# Mutating a nanobody against the cyanophage Pam3 plug gp18 domain

The target is a bacterial cyanophage baseplate Pam3 plug gp18 domain-containing protein.

Target sequence: MLQIPLKNLPSQEFQVVLDNQNCTIFVYWRFGLMFLDLTVGDNVVCRGAICRNGASITQFPSLYFRGSLHFWDTQGNQKSPQWDGLADRYVLLYLSEGEEVPLALQY

Starting nanobody, numbered sequentially along the chain: QVQLQESGGGLVQAGGSLRLSCAASGNVESTLYFGWYRQAPGKEREFVAAITSGGGTNYADSVKGRFTISRDNAKNTVYLQMNSLKPEDTAVYYCASGFNSYWGQGTQVTVSS

In silico complex, binder last:
């Protein structure tokens, strides 16, 4: 499990390598919600996935992405991430394939 | 499995300072996140401060500017420096990790006027 660092920005796109997967992550704020797009290599895994607290952002298994992405509200209030707290309050986490998923990150 | 042990609580006069420590042992890979919470008698447990492995910190409004959370990754220890203490800060202080799945036993902080 590792933390993917984010900035307090309403929109950001970056590349990160997760267990030898070349990921492009785009997180953006629209209509009062955070959304996430994930691309692995040239393959789109998801677009417009809603970022909620705890639950896996990629709701369904994909042939192109191993592991899972989660947001956690570090204040323990189970709030969905807000763009102005992405650097400190709301953390983006990557769990490796086969890693035990903590209960707090299942819902 | 992570075990958490708080220390550094005690009795202090208003305006004084204390430094709390929380030592983590066992499966320390679950220590990406540490939180401090407190519970006064007859009240719900409330959030105080949090720190992540990336170094991001945040605080409850009631403690901003007075309390500082920090961590020593070499010791797997998180600290809460509490300055300008008030009687309202009197509580049992708890350390949490593993996304609030693991809690310490708590340490009593008593602030006298």
């Amino acid at each position: 499990m590792l933390q993917i660092p984010l900035k307090n920005l309403p929109s950001q796109e970056f590349q990160v390598v997760l267990d030898n997967q070349n990921c492009t992550i785009f997180v953006y704020w629209r209509f009062g919600l955070m959304f996430l797009d994930l691309t692995v290599g040239d393959n789109v895994v998801c677009r417009g996935a809603i970022c909620r607290n705890g639950a896996s952002i990629t709701q369904f298994p994909s042939l192109y992405f191993r592991g899972s992405l989660h947001f956690w509200d570090t204040q323990g209030n189970q709030k969905s991430p807000q763009w102005d707290g992405l650097a400190d309050r709301y953390v983006l986490l990557y769990l490796s394939e086969g890693e035990e998923v903590p209960l707090a990150l299942q819902y | 499995q992570v075990q958490l042990q708080e220390s550094g609580g005690g009795l202090v006069q208003a305006g004084g300072s204390l430094r709390l420590s929380c030592a983590a042992s066992g499966n320390v890979e679950s220590t990406l996140y540490f939180g401090w919470y407190r519970q006064a008698p007859g009240k719900e447990r409330e959030f105080v401060a949090a720190i992540t492995s990336g170094g991001g910190t945040n605080y409850a409004d009631s403690v901003k500017g007075r309390f500082t959370i920090s961590r020593d990754n070499a010791k797997n220890t998180v600290y809460l420096q509490m300055n300008s203490l008030k009687p309202e800060d009197t509580a049992v202080y708890y350390c949490a990790s593993g996304f609030n799945s693991y809690w310490g036993q708590g340490t009593q902080v008593t602030v006298s006027s």

All structures and outcomes here are computed predictions, and none has been tested experimentally.

## 1. Thr52His

The binder is modified through Thr52His, in CDR2, and its predicted affinity rises. Threonine hydrogen-bonds to the target's Gln3 and rests against Val91. Histidine keeps both contacts, packs against Gln3 and Asp88, and adds a hydrogen bond to the backbone of Ala87. The larger side chain probably fills space that threonine leaves open. This variant becomes the incumbent, the design that subsequent mutations build on and are compared with.

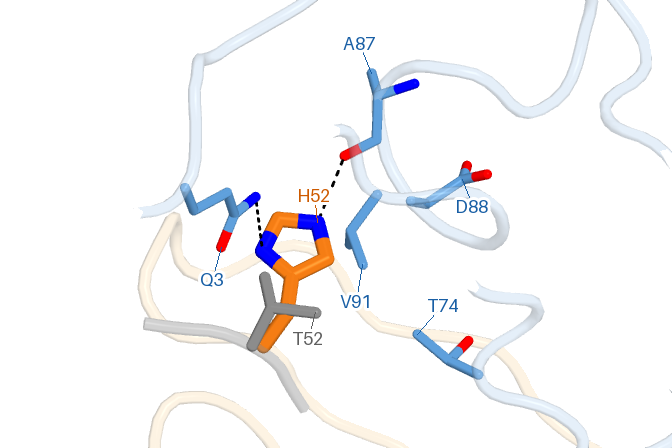
Thr52His near the target's Gln3, Ala87, Asp88 and Val91, with the old side chain gray, the new one orange and target residues blue. These views use one predicted model apiece and draw its polar contacts as dashes; the text follows the consensus of the predictions, so the two can differ.

## 2. Glu29Ser, Leu32Phe and Phe34Met

Following Glu29Ser, Leu32Phe and Phe34Met, all in CDR1, predicted affinity decreases relative to the incumbent. Only position 32 makes steady contact, staying on the target's Met1 while trading Leu2 for Leu93. The binder's Tyr33 gains contacts with target Gln3 and Val91 but loses its hydrogen bond to the Thr74 backbone. Binder Ala50 also leaves Thr74, and His52 loses its bond to Ala87. These losses may explain the decline, though no single mutation can be blamed.

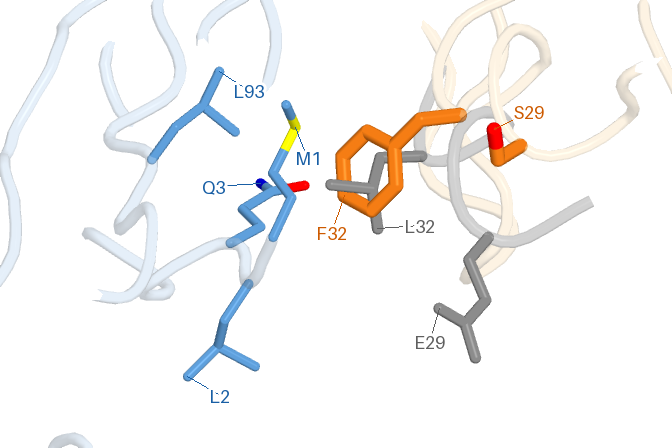
Leu32Phe and Glu29Ser, with the target's Met1, Leu2, Gln3 and Leu93.

## 3. Phe99Asp

The Phe99Asp form is predicted to perform far worse than the incumbent. The CDR3 phenylalanine sits among the target's Met1, Trp72, Leu93, Pro102 and Leu105, a hydrophobic cluster assembled from the N-terminus, strands and C-terminal region. With aspartate, the binder cannot be placed reliably. Removing the ring and bringing a carboxylate into these nonpolar surroundings would both be costly.

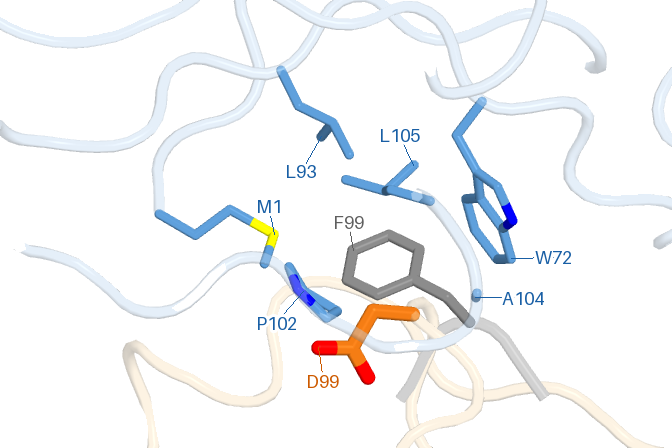
Phe99Asp, with the target's Met1, Trp72, Leu93, Pro102 and Leu105.

## 4. Val28Ser, Glu29Ser and Leu32Phe

The model estimates that Val28Ser, Glu29Ser and Leu32Phe together diminish binding. CDR1 positions 28 and 29 have no lasting contact before or after, and Phe32 again exchanges the target's Leu2 for Leu93. The binder's Tyr37 gains packing on target Gln75, but CDR2 loosens: His52 lets go of Ala87 and Asp88, and Ser53 loses its hydrogen bond to Gln3.

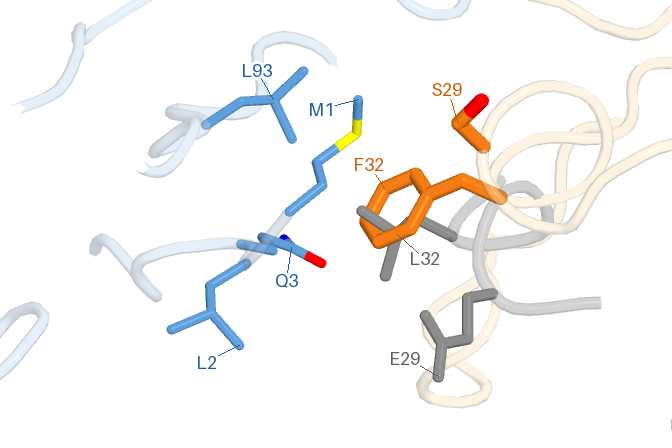
Leu32Phe and Glu29Ser beside the target's Met1, Leu2, Gln3 and Leu93.

## 5. Tyr33Thr, Tyr59Trp and Phe99His

With Tyr33Thr, Tyr59Trp and Phe99His introduced, the binder's predicted affinity falls sharply, and no dependable complex emerges. In the incumbent, CDR1 Tyr33 packs against the target's Trp72 and Thr74 and hydrogen-bonds to the Thr74 backbone, whereas CDR2 Tyr59 only grazes Gln75. Shortening residue 33 and putting a polar ring at the hydrophobic site of residue 99 are both plausible causes, but their effects cannot be separated.

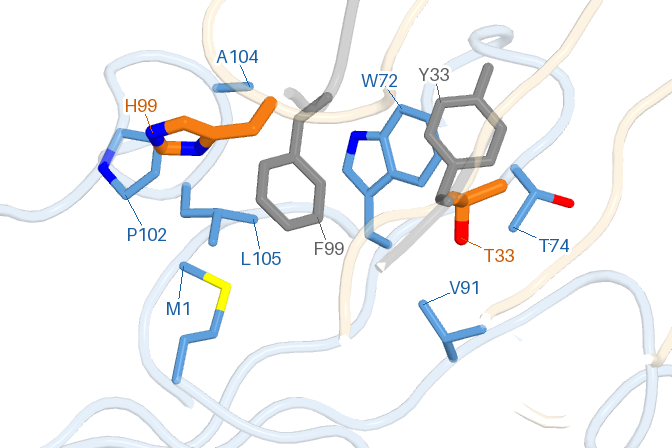
Phe99His and Tyr33Thr laid onto the earlier design's pose, with the target's Met1, Trp72, Thr74, Pro102 and Leu105.

## 6. Leu32Phe

After Leu32Phe alone, computed affinity is lower than the incumbent's. The ring keeps the target's Met1 and swaps Leu2 for Leu93. Binder Tyr37 and Asn58 gain packing on target Gln75 and Asp88, respectively, but His52 and Ser53 lose the same contacts as in variant 4. This mutation is therefore enough to disturb CDR2, perhaps because the bulkier ring shifts the binder into a position that suits His52 less well.

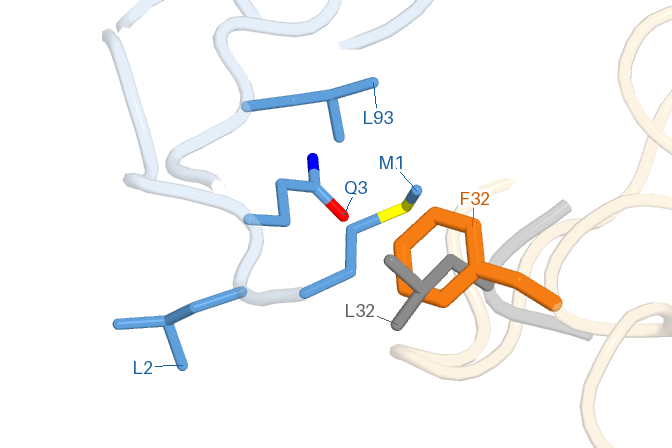
Leu32Phe, with the target's Met1, Leu2, Gln3 and Leu93.

## 7. Asn58Ala

Against the target, the Asn58Ala form fares much worse than the incumbent in the prediction. This CDR2 asparagine links two target loops, hydrogen-bonding to Thr74, Gln75 and the Asp88 backbone while lying against Arg89. Alanine's methyl group can supply none of those bonds, which probably explains why the binder no longer settles into a convincing position.

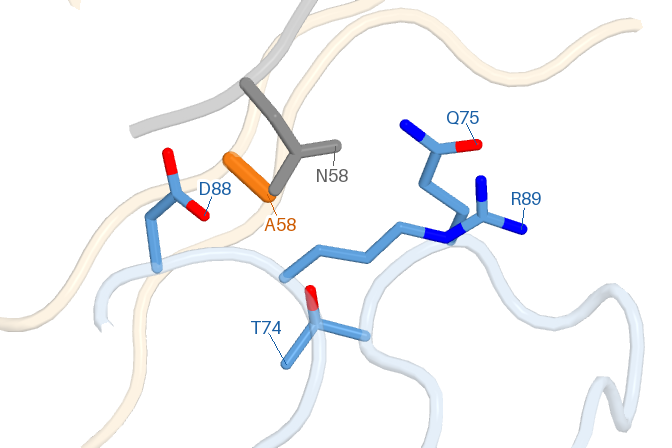
Asn58Ala, with the target's Thr74, Gln75, Asp88 and Arg89.

## 8. Glu29Ser, Leu32Phe and His52Leu

By the model's estimate, Glu29Ser, Leu32Phe and His52Leu boost binding. Ser29 stays off the interface, while Phe32 now covers the target's Met1, Leu2 and Leu93 together. Leu52 keeps only the contact with Val91, a natural partner for an aliphatic side chain. The binder's framework Tyr37 gains packing on target Gln75 and a hydrogen bond to the Gly76 backbone. Meanwhile, binder Ser53 loses its bond to Gln3, and Asn58 its bonds to Thr74 and Asp88.

Leu32Phe is unfavorable alongside His52, so context evidently matters. Leucine, with no hydrogen bonds to align, may better tolerate the position that Phe32 prefers, although no variant isolates its contribution. All three mutations pass into the new incumbent.

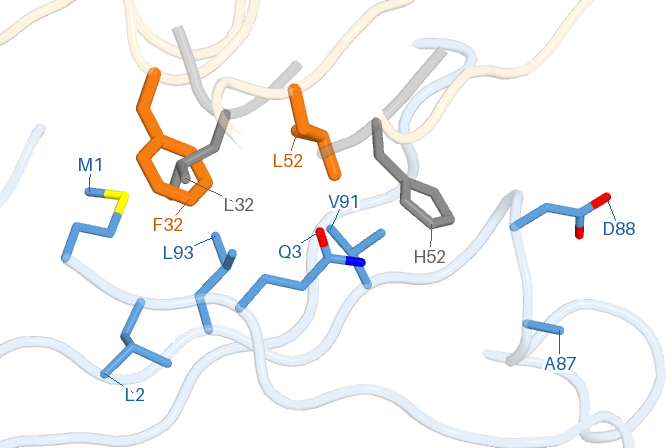
His52Leu and Leu32Phe, with the target's Met1, Leu2, Gln3, Asp88, Val91 and Leu93.

## 9. Asn58Lys

The binder is altered by Asn58Lys, and its expected affinity drops steeply. Lysine packs against the target's Thr74 and Asp88 and bonds to the Asp88 backbone, but gives up asparagine's hydrogen bond to Gln75 and its contact with Arg89. Binder Ala50 and Leu52 also lose their packing on Thr74 and Val91. Taken with the alanine result, this suggests a site suited to a compact, neutral amide.

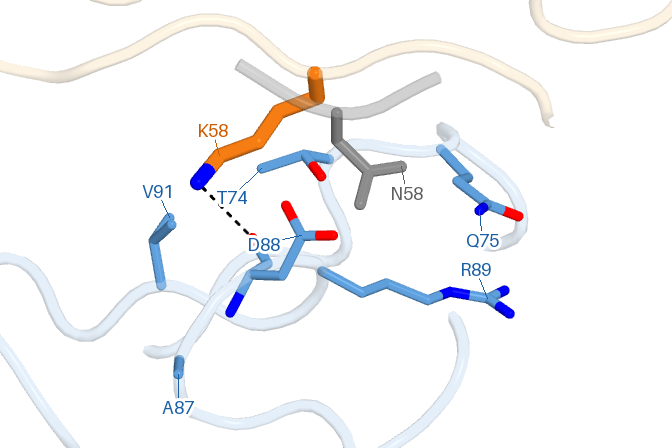
Asn58Lys, with the target's Thr74, Gln75, Asp88 and Arg89.

## 10. Phe99Tyr

Modelled affinity following Phe99Tyr decreases greatly from the incumbent's. Tyrosine retains the target's Met1, Trp72, Leu93 and Pro102 but loses Leu105. Binder Phe32 comes off Met1, and Tyr37 loses its packing on Gln75 and its bond to Gly76. New contacts from binder Phe32, Leu52 and Asn58 to target Gln3, Asp88 and Thr74, respectively, do not compensate. Even one added hydroxyl seems hard to accommodate in this hydrophobic cluster.

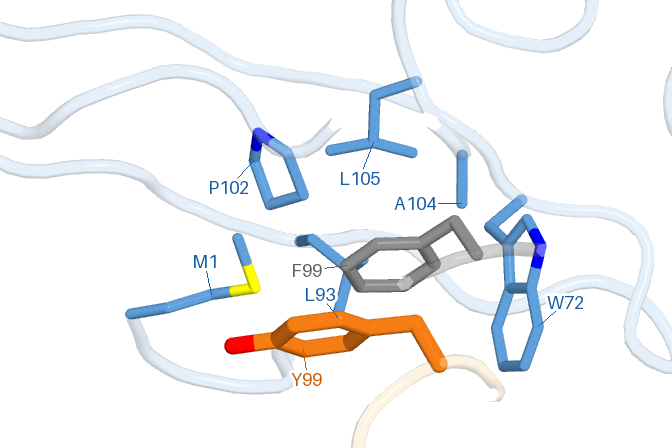
Phe99Tyr, with the target's Met1, Trp72, Leu93, Pro102 and Leu105.

## 11. Phe32Tyr, Tyr33Ala and Leu52Val

The form carrying Phe32Tyr, Tyr33Ala and Leu52Val is predicted to fall well short of the incumbent. Tyr32 stays on the target's Met1 and bonds to its backbone, but leaves Leu2 and Leu93. Ala33 only brushes Thr74, without tyrosine's hydrogen bond or its packing on Trp72. Val52 keeps Val91 and adds Asp88, and binder Asn58 regains its bond to Thr74. The reduced CDR1 packing is a likely cause, though the mutations are only tested together.

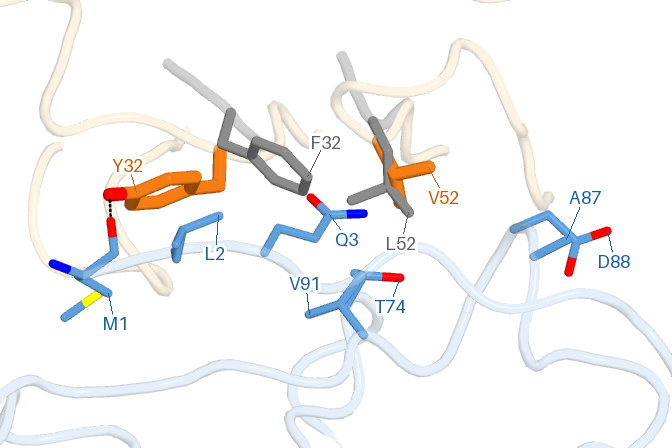
Phe32Tyr and Leu52Val, with the old binder laid onto the new pose, near the target's Met1, Leu2, Asp88 and Val91.

## 12. Phe32Ser, Leu52Gln and Asn58Thr

The model estimates that Phe32Ser, Leu52Gln and Asn58Thr severely weaken binding, and it finds no trustworthy arrangement for the pair. Serine removes the ring that covers the target's Met1, Leu2 and Leu93. Glutamine replaces the nonpolar partner of Val91, and threonine removes the amide that bonds to Gln75. Any of these could contribute.

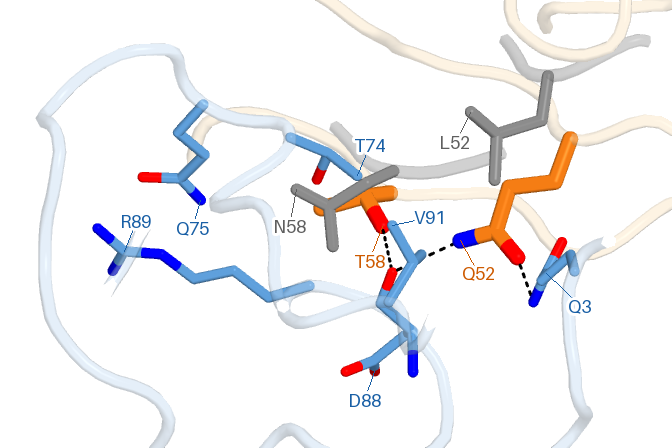
Asn58Thr and Leu52Gln, with the target's Thr74, Gln75, Arg89 and Val91.

## 13. Tyr33Phe

Tyr33Phe is introduced into the binder, and its predicted affinity falls. Phenylalanine still lies against the target's Thr74 but loses the backbone hydrogen bond and the packing on Trp72. Binder Ala50 also leaves Thr74, although Asn58 gains a bond to it. Since only the hydroxyl is removed, that group probably helps hold the ring in place.

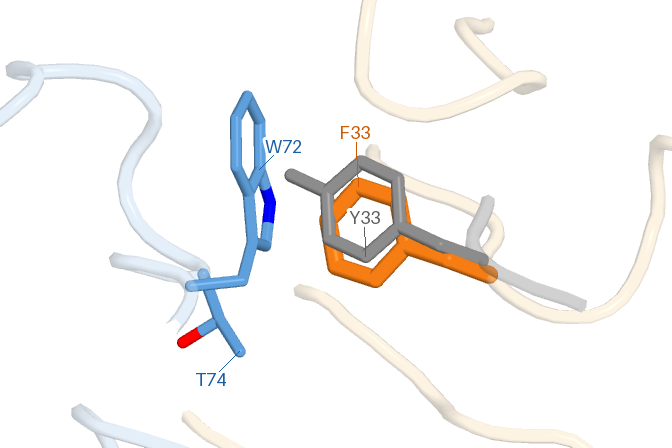
Tyr33Phe, with the target's Trp72 and Thr74.

## 14. Ala50Thr

Following Ala50Thr, in CDR2, computed affinity decreases markedly against the incumbent. Both side chains touch the target's Thr74, and the only contact lost is the bond from binder Tyr37 to the target's Gly76 backbone. That hardly explains so large a drop, but the branched threonine may crowd a close fit.

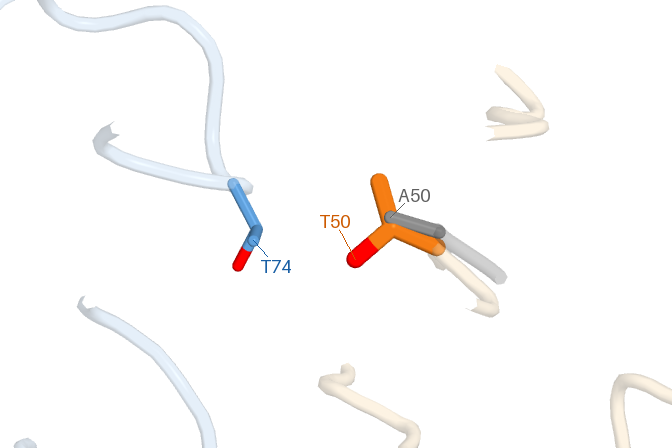
Ala50Thr, with the target's Thr74.

## 15. Gly56Thr

The Gly56Thr form is predicted to outperform the incumbent. This CDR2 glycine has no persistent contact, whereas threonine hydrogen-bonds to the target's Gln3 and packs against Asp88, with no losses elsewhere. Its small polar side chain appears to suit this edge of the site, recovering two partners that binder His52 engages in variant 1. The mutation is carried forward.

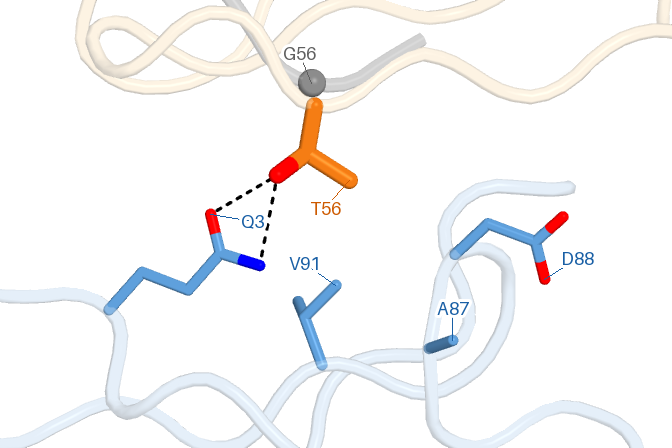
Gly56Thr, with the target's Gln3, Ala87, Asp88 and Val91.

## 16. Ala50His

The model estimates that Ala50His greatly diminishes binding. Alanine fits against the target's Thr74, but with histidine the complex cannot be modelled with confidence. Together with the threonine result, this suggests there is little room here for more than a methyl group.

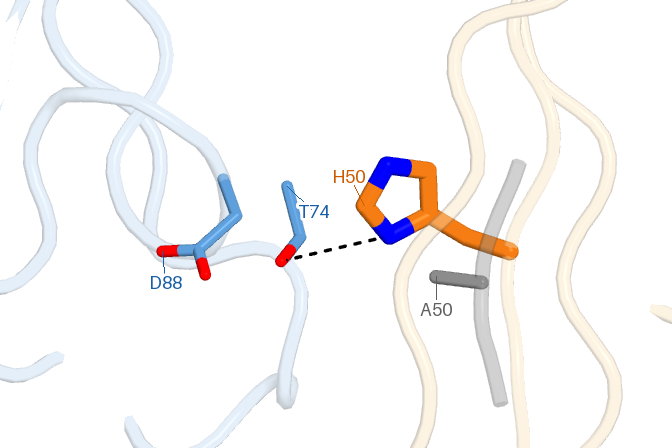
Ala50His, with the target's Thr74 and Asp88.

## The resulting design

The best design is variant 15, which differs from the start by Glu29Ser, Leu32Phe, Thr52Leu and Gly56Thr. Its interface is confidently modelled, and it is predicted to bind far better than the starting nanobody.

Final sequence: QVQLQESGGGLVQAGGSLRLSCAASGNVSSTFYFGWYRQAPGKEREFVAAILSGGTTNYADSVKGRFTISRDNAKNTVYLQMNSLKPEDTAVYYCASGFNSYWGQGTQVTVSS

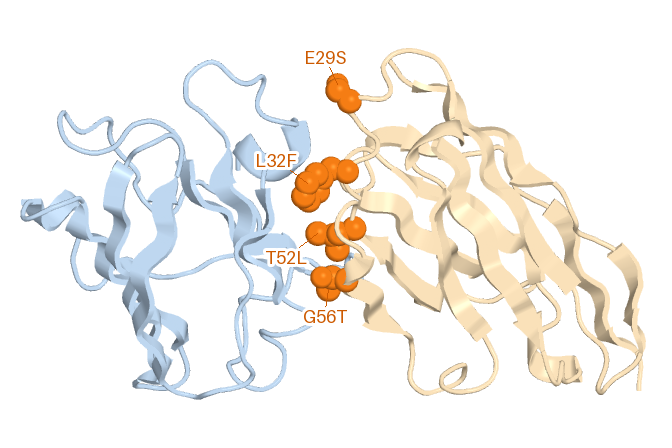
The final complex, with the target pale blue, the binder pale orange and side chains that differ from the start as orange spheres.

## What this target wants from a binder

The predictions favor phenylalanine at binder position 99, set among the target's Met1, Trp72, Leu93, Pro102 and Leu105. Nearby, Phe32 covers target Met1, Leu2 and Leu93, but it is favored only in the combination that includes Leu52 against target Val91.

Around the target's Thr74 to Gly76 loop, the model prefers precisely placed polar groups: tyrosine at binder position 33 for the Thr74 backbone and asparagine at 58 for Gln75, with a small alanine at 50. Framework Tyr37 and Phe47, neither of them mutated here, also contact this loop. Threonine at binder position 56 extends the interface to target Gln3 and Asp88.

The predictions argue against charge or added polarity at position 99, bulk at 50, removing the hydroxyl at 33, replacing the amide at 58, and pairing Phe32 with His52.